Client: The binder covers a patch of strands, loops and helices, rich in lysine and arginine, on a DUF7000 family protein from Flavobacteriaceae.

The target is: MQSETKREYIKQINYIKDLRSHFRKEYASDFIFGSLYQGTMDCSYFSLTTQELKKLKLKFVIIFNHELMRFEICLSGQNKNIRKNYWALFKDSNWSKYPLAKSIDNSLSIIDHTLAEQLDFDNEEKLTEQIEVESLKFINEIRGVLEH

The starting minibinder is: NQEEVDKIVDEIQDLFDDDYIYEEMLAEMEGMDIRELEEVLQEVIDLYEIVLEGLKKKPSEDRLDYYEALNRLAMLRNIIAEFIEKKKKQ

The two are predicted to dock like this:
């Protein structure tokens, strides 16, 4: 409504663009990056995956939830059948590291994790460090199960 | 048929899920003349309508991939329109 709210939204979008650029620069040899999706209402996100996970039609998605003001990461898949298959795989295993989606029927996510809450966009370096550390931890745990 | 539309949705997602492929497509389009760009624009519009019609046949719980694909097609349509406007000003 107010110009300050619009300025904050623009600041958030610019941060997400910079975050994606940071990951792409630092991990270009490790991941294949998708294009930034800028949501009009709910969220903005970008994806990353490995060559091996790409063959499985799986990807990670780093998400900014504009309503809840938090960063999230999830394991996702190309289509509903892929997501359902891997969700069932993790559900039928001893997986307990991060929460599974409660219902896969309406979810783009297989496994979720909150990366950062109580965001301070005035301290972008600290925020990026937190997102980076938590993202790589999440990614490495899932790669450890799916890649070999 | 619905299976074919599902494949179209998957192909749209693949395009946006690999930055190298997406950037190559954009670079190719930037080198096109206005007539070629208008043909690509029409193809994107046609794909949008195909996905939209397929969405109407989906149960509400199965629509998320379709909504995402439609948003991505709309973004691509806008990018192509900008390329056309740039070419017209040259």
């Amino acid at each position: 409504m107010q110009s300050e709210t619009k300025r904050e939204y623009i600041k958030q979008i610019n941060y997400i663009k910079d975050l994606r650029s940071h990951f792409r620069k630092e991990y270009a040899s490790d991941f294949i990056f998708g294009s930034l999706y800028q949501g009009t209402m709910d969220c903005s996100y970008f994806s990353l995956t490995t060559q091996e996970l790409k063959k499985l039609k799986l990807k990670f998605v780093i998400i900014f939830n504009h309503e809840l003001m938090r960063f999230e990461i999830c394991l996702s898949g190309q289509n509903k059948n892929i997501r359902k298959n891997y969700w069932a795989l993790f559900k039928d295993s001893n997986w307990s590291k991060y929460p599974l989606a409660k219902s896969i029927d309406n979810s783009l996510s297989i496994i979720d994790h909150t990366l950062a809450e109580q965001l301070d966009f005035d301290n972008e370096e600290k925020l990026t460090e937190q997102i980076e550390v938590e993202s790589l931890k999440f990614i490495n745990e899932i790669r450890g199960v799916l890649e070999h | 048929n619905q299976e074919e539309v599902d494949k179209i949705v998957d192909e749209i997602q693949d395009l946006f899920d690999d930055d190298y492929i997406y950037e190559e497509m954009l670079a190719e389009m930037e080198g096109m003349d206005i007539r070629e760009l208008e043909e690509v624009l029409q193809e994107v519009i046609d794909l949008y309508e195909i996905v939209l019609e397929g969405l109407k046949k989906k149960p509400s719980e199965d629509r998320l991939d379709y909504y995402e694909a439609l948003n991505r097609l709309a973004m691509l349509r806008n990018i192509i329109a900008e390329f056309i406007e740039k070419k017209k000003k040259q």

Consultant: Every structure and binding outcome here is computed from a modelled interface, and none is measured.

Client: The first step combines E68M, N71H and K86E in binder helix 4. E68 hydrogen-bonds to target Y45, N71 to target Y37, and K86 has no steady contact. How should the variant rank?

Consultant: Below the start in predicted binding, so the start remains the running best. The pose shifts: H71 hydrogen-bonds to target S35 and Y45, while M68 only rests against Y45. Losing the glutamate's bond may contribute.

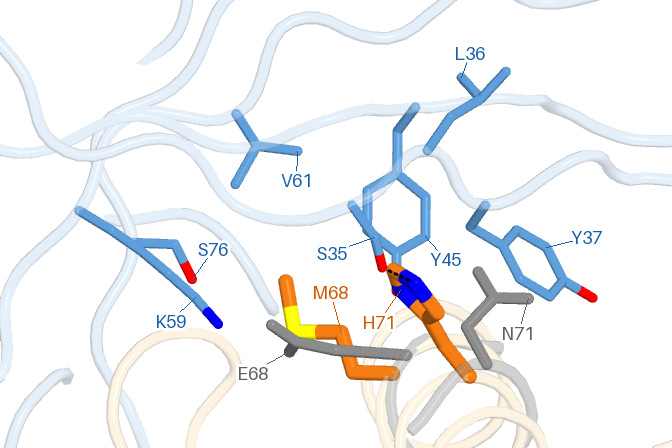
N71H and E68M near target S35, Y37 and Y45, old binder overlaid on the new pose, with old side chains gray, new ones orange and target residues blue. Each close-up shows one of several predicted models, with close polar atoms joined by dashes; some don't hold up in repeat predictions, and the text doesn't count them.

Client: Binder D10, in helix 1, lies against target Q78 and hydrogen-bonds to N79. How does D10N alter the interaction?

Consultant: The predicted interaction is greatly diminished, with no reliable pose. Asparagine is similar in size, which suggests the carboxylate matters.

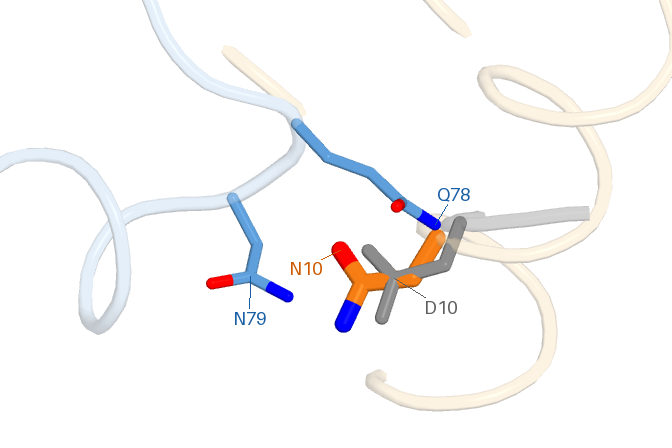
D10N overlaid on the earlier pose, beside target Q78 and N79.

Client: Binder D19, in helix 2, forms salt bridges with target R20 and R24, and N71 bonds to target Y37. Would D19A with N71R strengthen binding?

Consultant: No, it is expected to weaken sharply, leaving the placement uncertain. Removing an acid and adding a base probably suits this positive surface poorly.

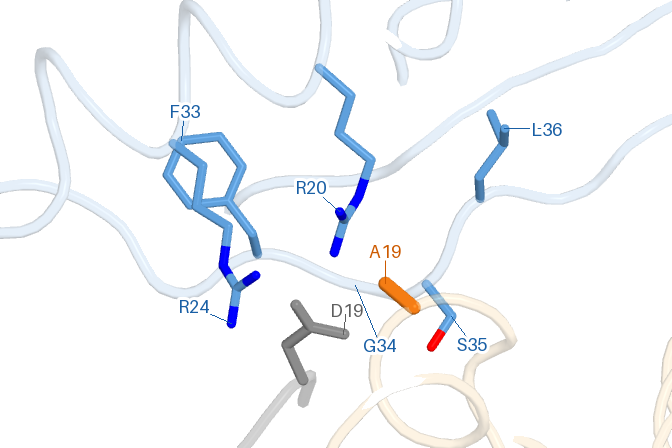
D19A overlaid on the earlier pose, near target R20, R24 and F33.

Client: Binder L64, in helix 4, leans on target L108. Does L64N leave the target bound more firmly?

Consultant: Yes, more firmly in the prediction, and it becomes the running best. N64 still meets L108, and binder D17 gains a hydrogen bond to target S47, so the benefit may be indirect.

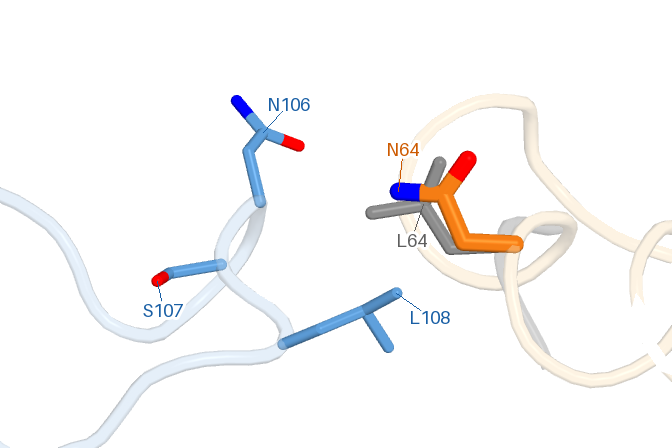
L64N beside target N106, S107 and L108.

Client: Binder E23, in helix 2, grazes target R24, and M75, in helix 4, has no steady partner. Are E23D and M75Q together predicted to strengthen binding?

Consultant: Yes, predicted binding is stronger, and both carry forward. D23 forms a salt bridge with R24, Q75 brushes target L36, and binder R72 bonds to the target's S35 backbone. The shorter acid may position its charge better, though neither mutation is isolated.

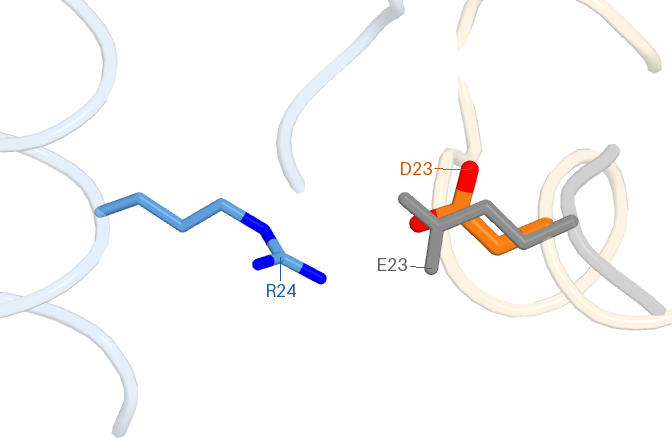
E23D beside target R24.

Client: Binder F16 pairs backbones with target S35, loop residue E61 skims target K80, D105 and N106, and E68 bonds to target Y45. Before I order F16L, E61D and E68R together, do they hurt?

Consultant: Yes, predicted binding suffers. L16 keeps the backbone bond, but D61 sits near target D105, and R68 near target K59 and R83. Repulsion between like charges plausibly outweighs R68's new contacts with target Q78 and L108.

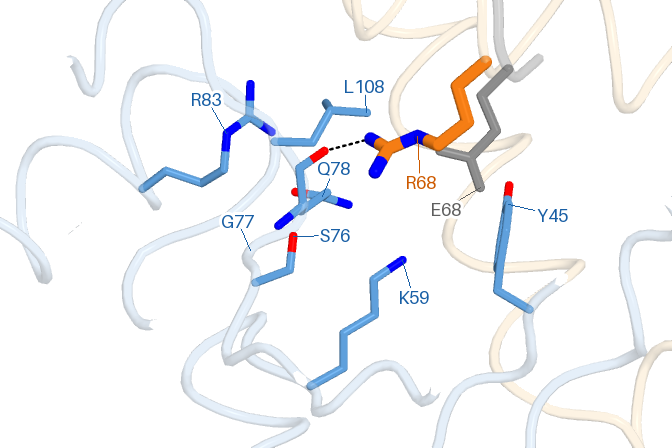
E68R among target Y45, K59, Q78, R83 and L108.

Client: Binder N64 touches target L108 and bonds to the N106 backbone, while N71 bonds to target Y37. Where does N64Q with N71D rank?

Consultant: Level with the running best in predicted binding, so neither is kept. Q64 retains the L108 contact without the backbone bond, and D71 still bonds to Y37, apparently an adequate substitute.

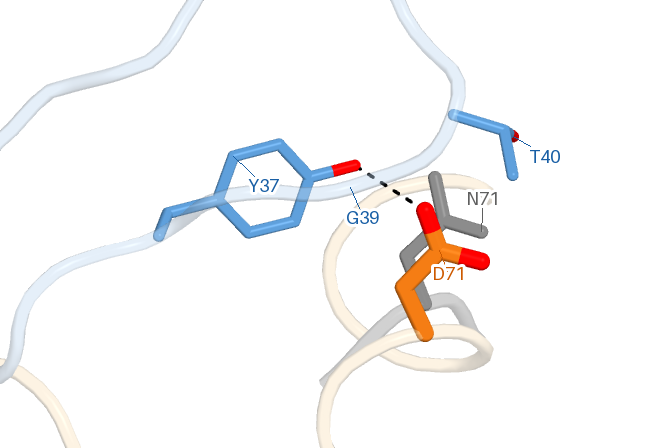
N71D near target Y37, G39 and T40.

Client: Binder Q13, in helix 1, lies against target Q78 and bonds to its backbone, and Q75 brushes target L36. What do Q13H and Q75L do together?

Consultant: They greatly diminish the modelled interaction, and no dependable pose emerges. A rigid histidine ring may miss glutamine's hydrogen bond, but Q75L could also contribute.

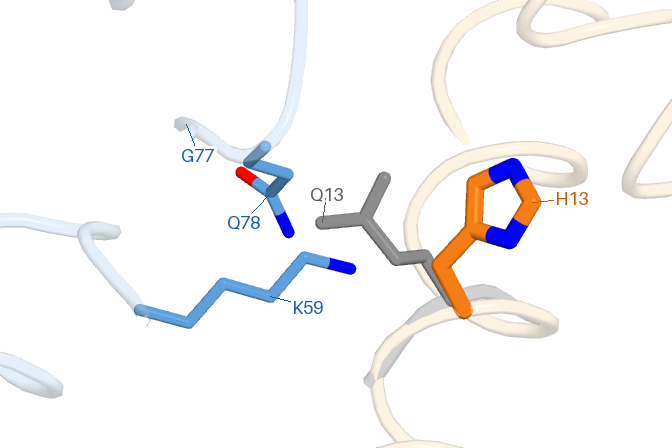
Q13H overlaid on the earlier pose, near target K59, G77 and Q78.

Client: Binder D17, in helix 1, pairs with target K59 and S47, and E68 with target Y45. Would D17K plus E68G bind more strongly?

Consultant: No, predicted binding is far weaker, without a trustworthy pose. Lysine would probably repel K59, while glycine removes the side chain reaching Y45 and may loosen the helix.

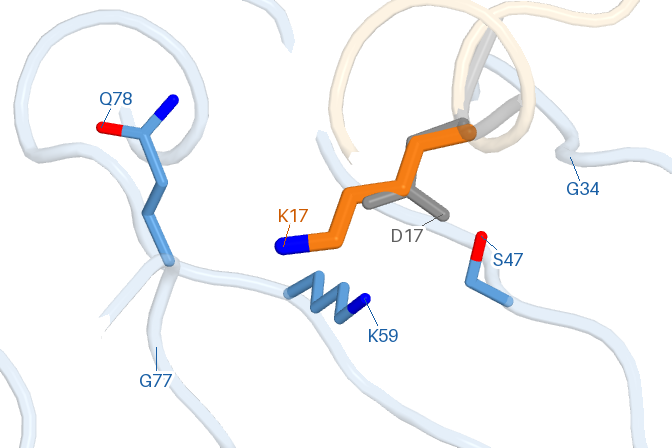
D17K overlaid on the earlier pose, near target S47 and K59.

Client: Binder N64 contacts target N106 and L108. Does N64F alone give a firmer hold?

Consultant: No, the predicted hold is far less firm. The binder cannot be placed reliably, so no contacts explain why.

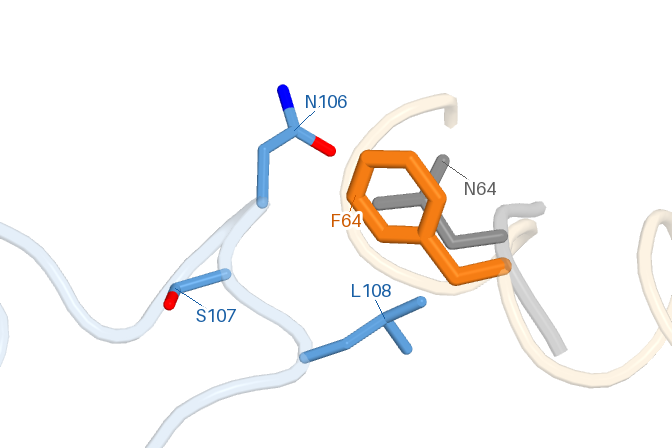
N64F overlaid on the earlier pose, beside target N106, S107 and L108.

Client: Binder L70, in helix 4, makes no lasting target contact. Is L70M predicted to bind more strongly?

Consultant: No, it appears comparable and is not kept. Methionine makes no steady contact either, which probably explains the tolerance.

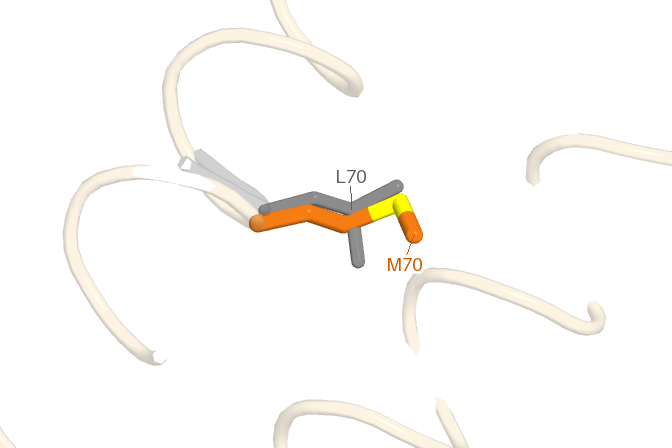
L70M, with no target residue close enough to draw.

Client: Binder F16 bonds to the target's S35 backbone, E61 grazes target K80, D105 and N106, and D65 forms a salt bridge with target R83. Does combining F16Y, E61K and D65E hurt?

Consultant: Yes, predicted binding suffers badly, and the pose is unresolved. Lysine near K80 or a longer acid at R83 could be responsible, but this step cannot separate the mutations.

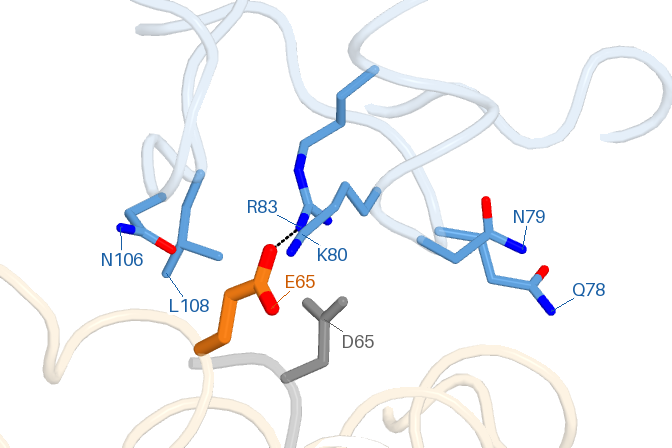
D65E near target K80, R83 and N106.

Client: Binder D10 engages target Q78 and N79, D17 target S47 and K59, and E68 target Y45. How does the variant with D10K, D17Y and E68L rank?

Consultant: Far below the running best in predicted binding, with no credible pose. Stripping these acids likely sacrifices both hydrogen bonds and attraction to the basic surface.

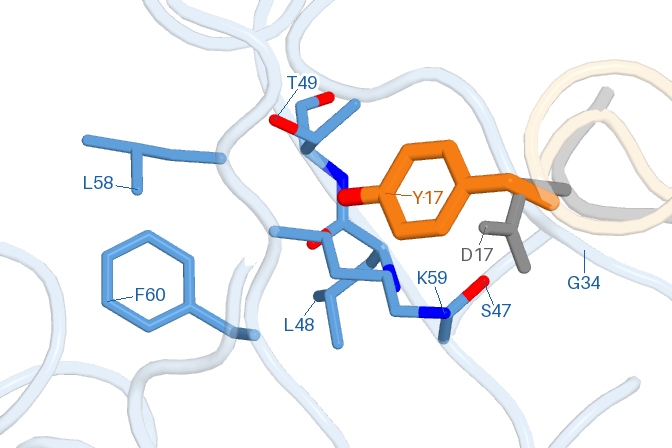
D17Y overlaid on the earlier pose, near target S47 and K59.

Client: Binder Q2, in helix 1, has no steady contact, N64 meets target N106 and L108, and N71 bonds to target Y37. How do Q2S, N64F and N71P together alter the interaction?

Consultant: The predicted interaction is enhanced, and all three enter the running best. F64 lies against target N106 and L108, and P71 against target Y37 and G39. Binder S60, E61 and F64 make backbone hydrogen bonds with N106, although binder Y22 and R72 lose contacts with target S35. Since N64F alone fares badly, its companions matter. Perhaps proline reshapes helix 4 so that the ring and the preceding loop can settle.

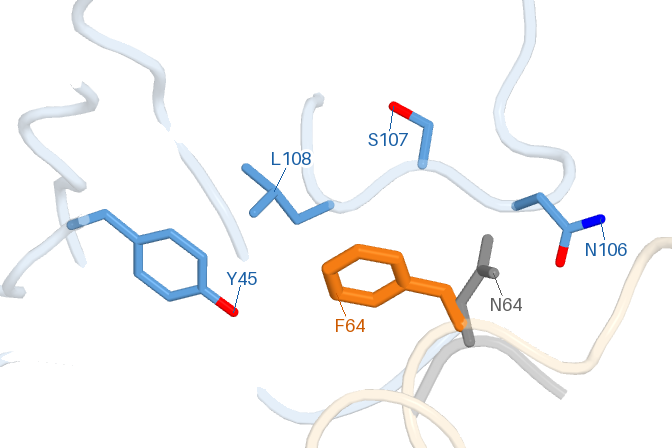
N64F near target Y45, N106, S107 and L108.

Client: Binder R63, in helix 4, bonds through its backbone to target N106. Would R63Q strengthen binding?

Consultant: No, predicted binding stays about the same, so R63 remains. Q63 only grazes N106, suggesting that this position contributes little.

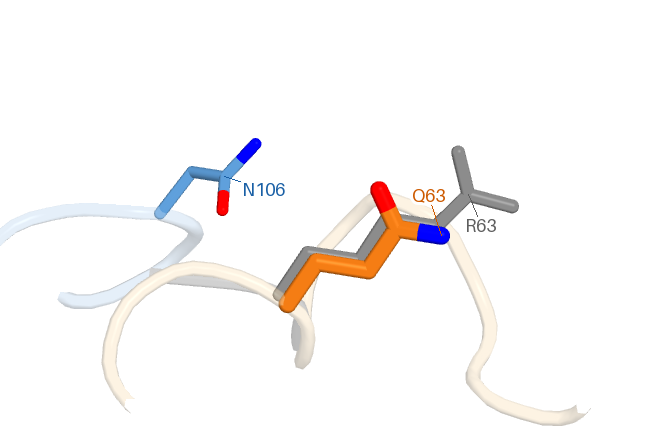
R63Q beside target N106.

Client: Binder D10 hydrogen-bonds to target Q78 and N79, and R72, in helix 4, rests on target Y37. Does D10N with R72H hold the target more firmly?

Consultant: No, far less firmly in the prediction. H72 gains a bond to target Y45 and binder E68 a salt bridge to target K59, but N10 merely touches Q78, and binder S60 and E61 lose their bonds to target N106. D10N is the likelier cause, given its earlier effect alone.

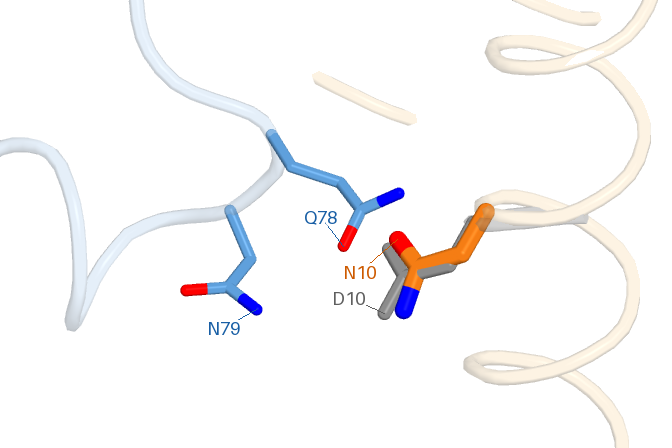
D10N beside target Q78 and N79.

Client: Is D10R, replacing that same partner of target Q78 and N79, predicted to bind more strongly?

Consultant: No, predicted binding is far weaker. R10 touches Q78 without the hydrogen bonds, and the S60 and E61 bonds to N106 vanish again. New bonds from binder R72 to the target's S35 and L36 backbone apparently cannot compensate for the missing aspartate.

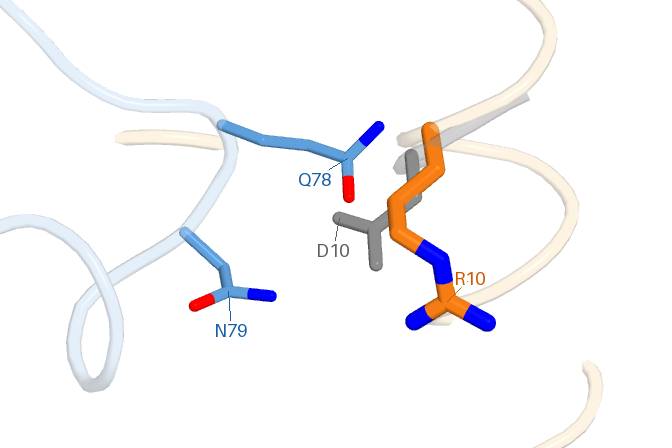
D10R beside target Q78 and N79.

Client: Which design is best overall?

Consultant: The one carrying Q2S, E23D, L64F, N71P and M75Q relative to the start. Its predicted binding is far better, with a confidently modelled interface.

Its sequence is: NSEEVDKIVDEIQDLFDDDYIYDEMLAEMEGMDIRELEEVLQEVIDLYEIVLEGLKKKPSEDRFDYYEALPRLAQLRNIIAEFIEKKKKQ

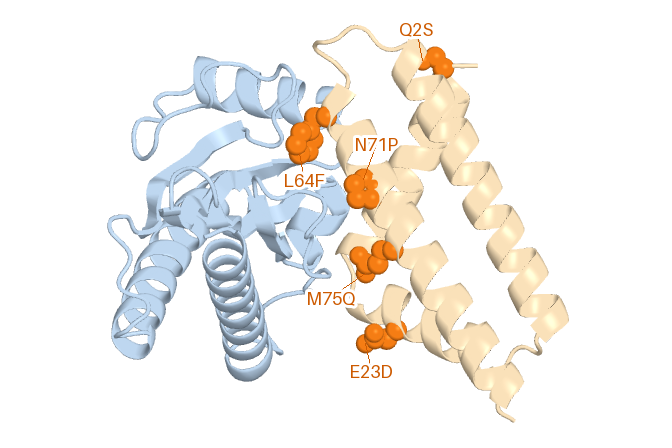
The final complex, target pale blue and binder pale orange, with side chains that differ from the start as orange spheres.

Client: What does this target want from a binder?

Consultant: The predictions favor acids facing its basic and polar residues. Naming the binder first, D10 meets Q78 and N79, D17 meets K59 and S47, D19 meets R20 and R24, D65 meets R83, and E68 meets Y45. Only D10's importance is isolated by single mutations. Binder D18 and D62 add untested salt bridges to target K54 and K80, while binder Q13 and F16 bond to the target backbone.

They also favor binder F64 against target N106 and L108, though only alongside P71 and S2. Binder D23 and Q75 help as a pair, yet neither keeps a steady contact in the final model. Binder positions 63 and 70 tolerate glutamine and methionine, respectively. The predictions argue against replacing D10, even with asparagine, against trading interface acids for basic or nonpolar residues, and against introducing F64 on its own.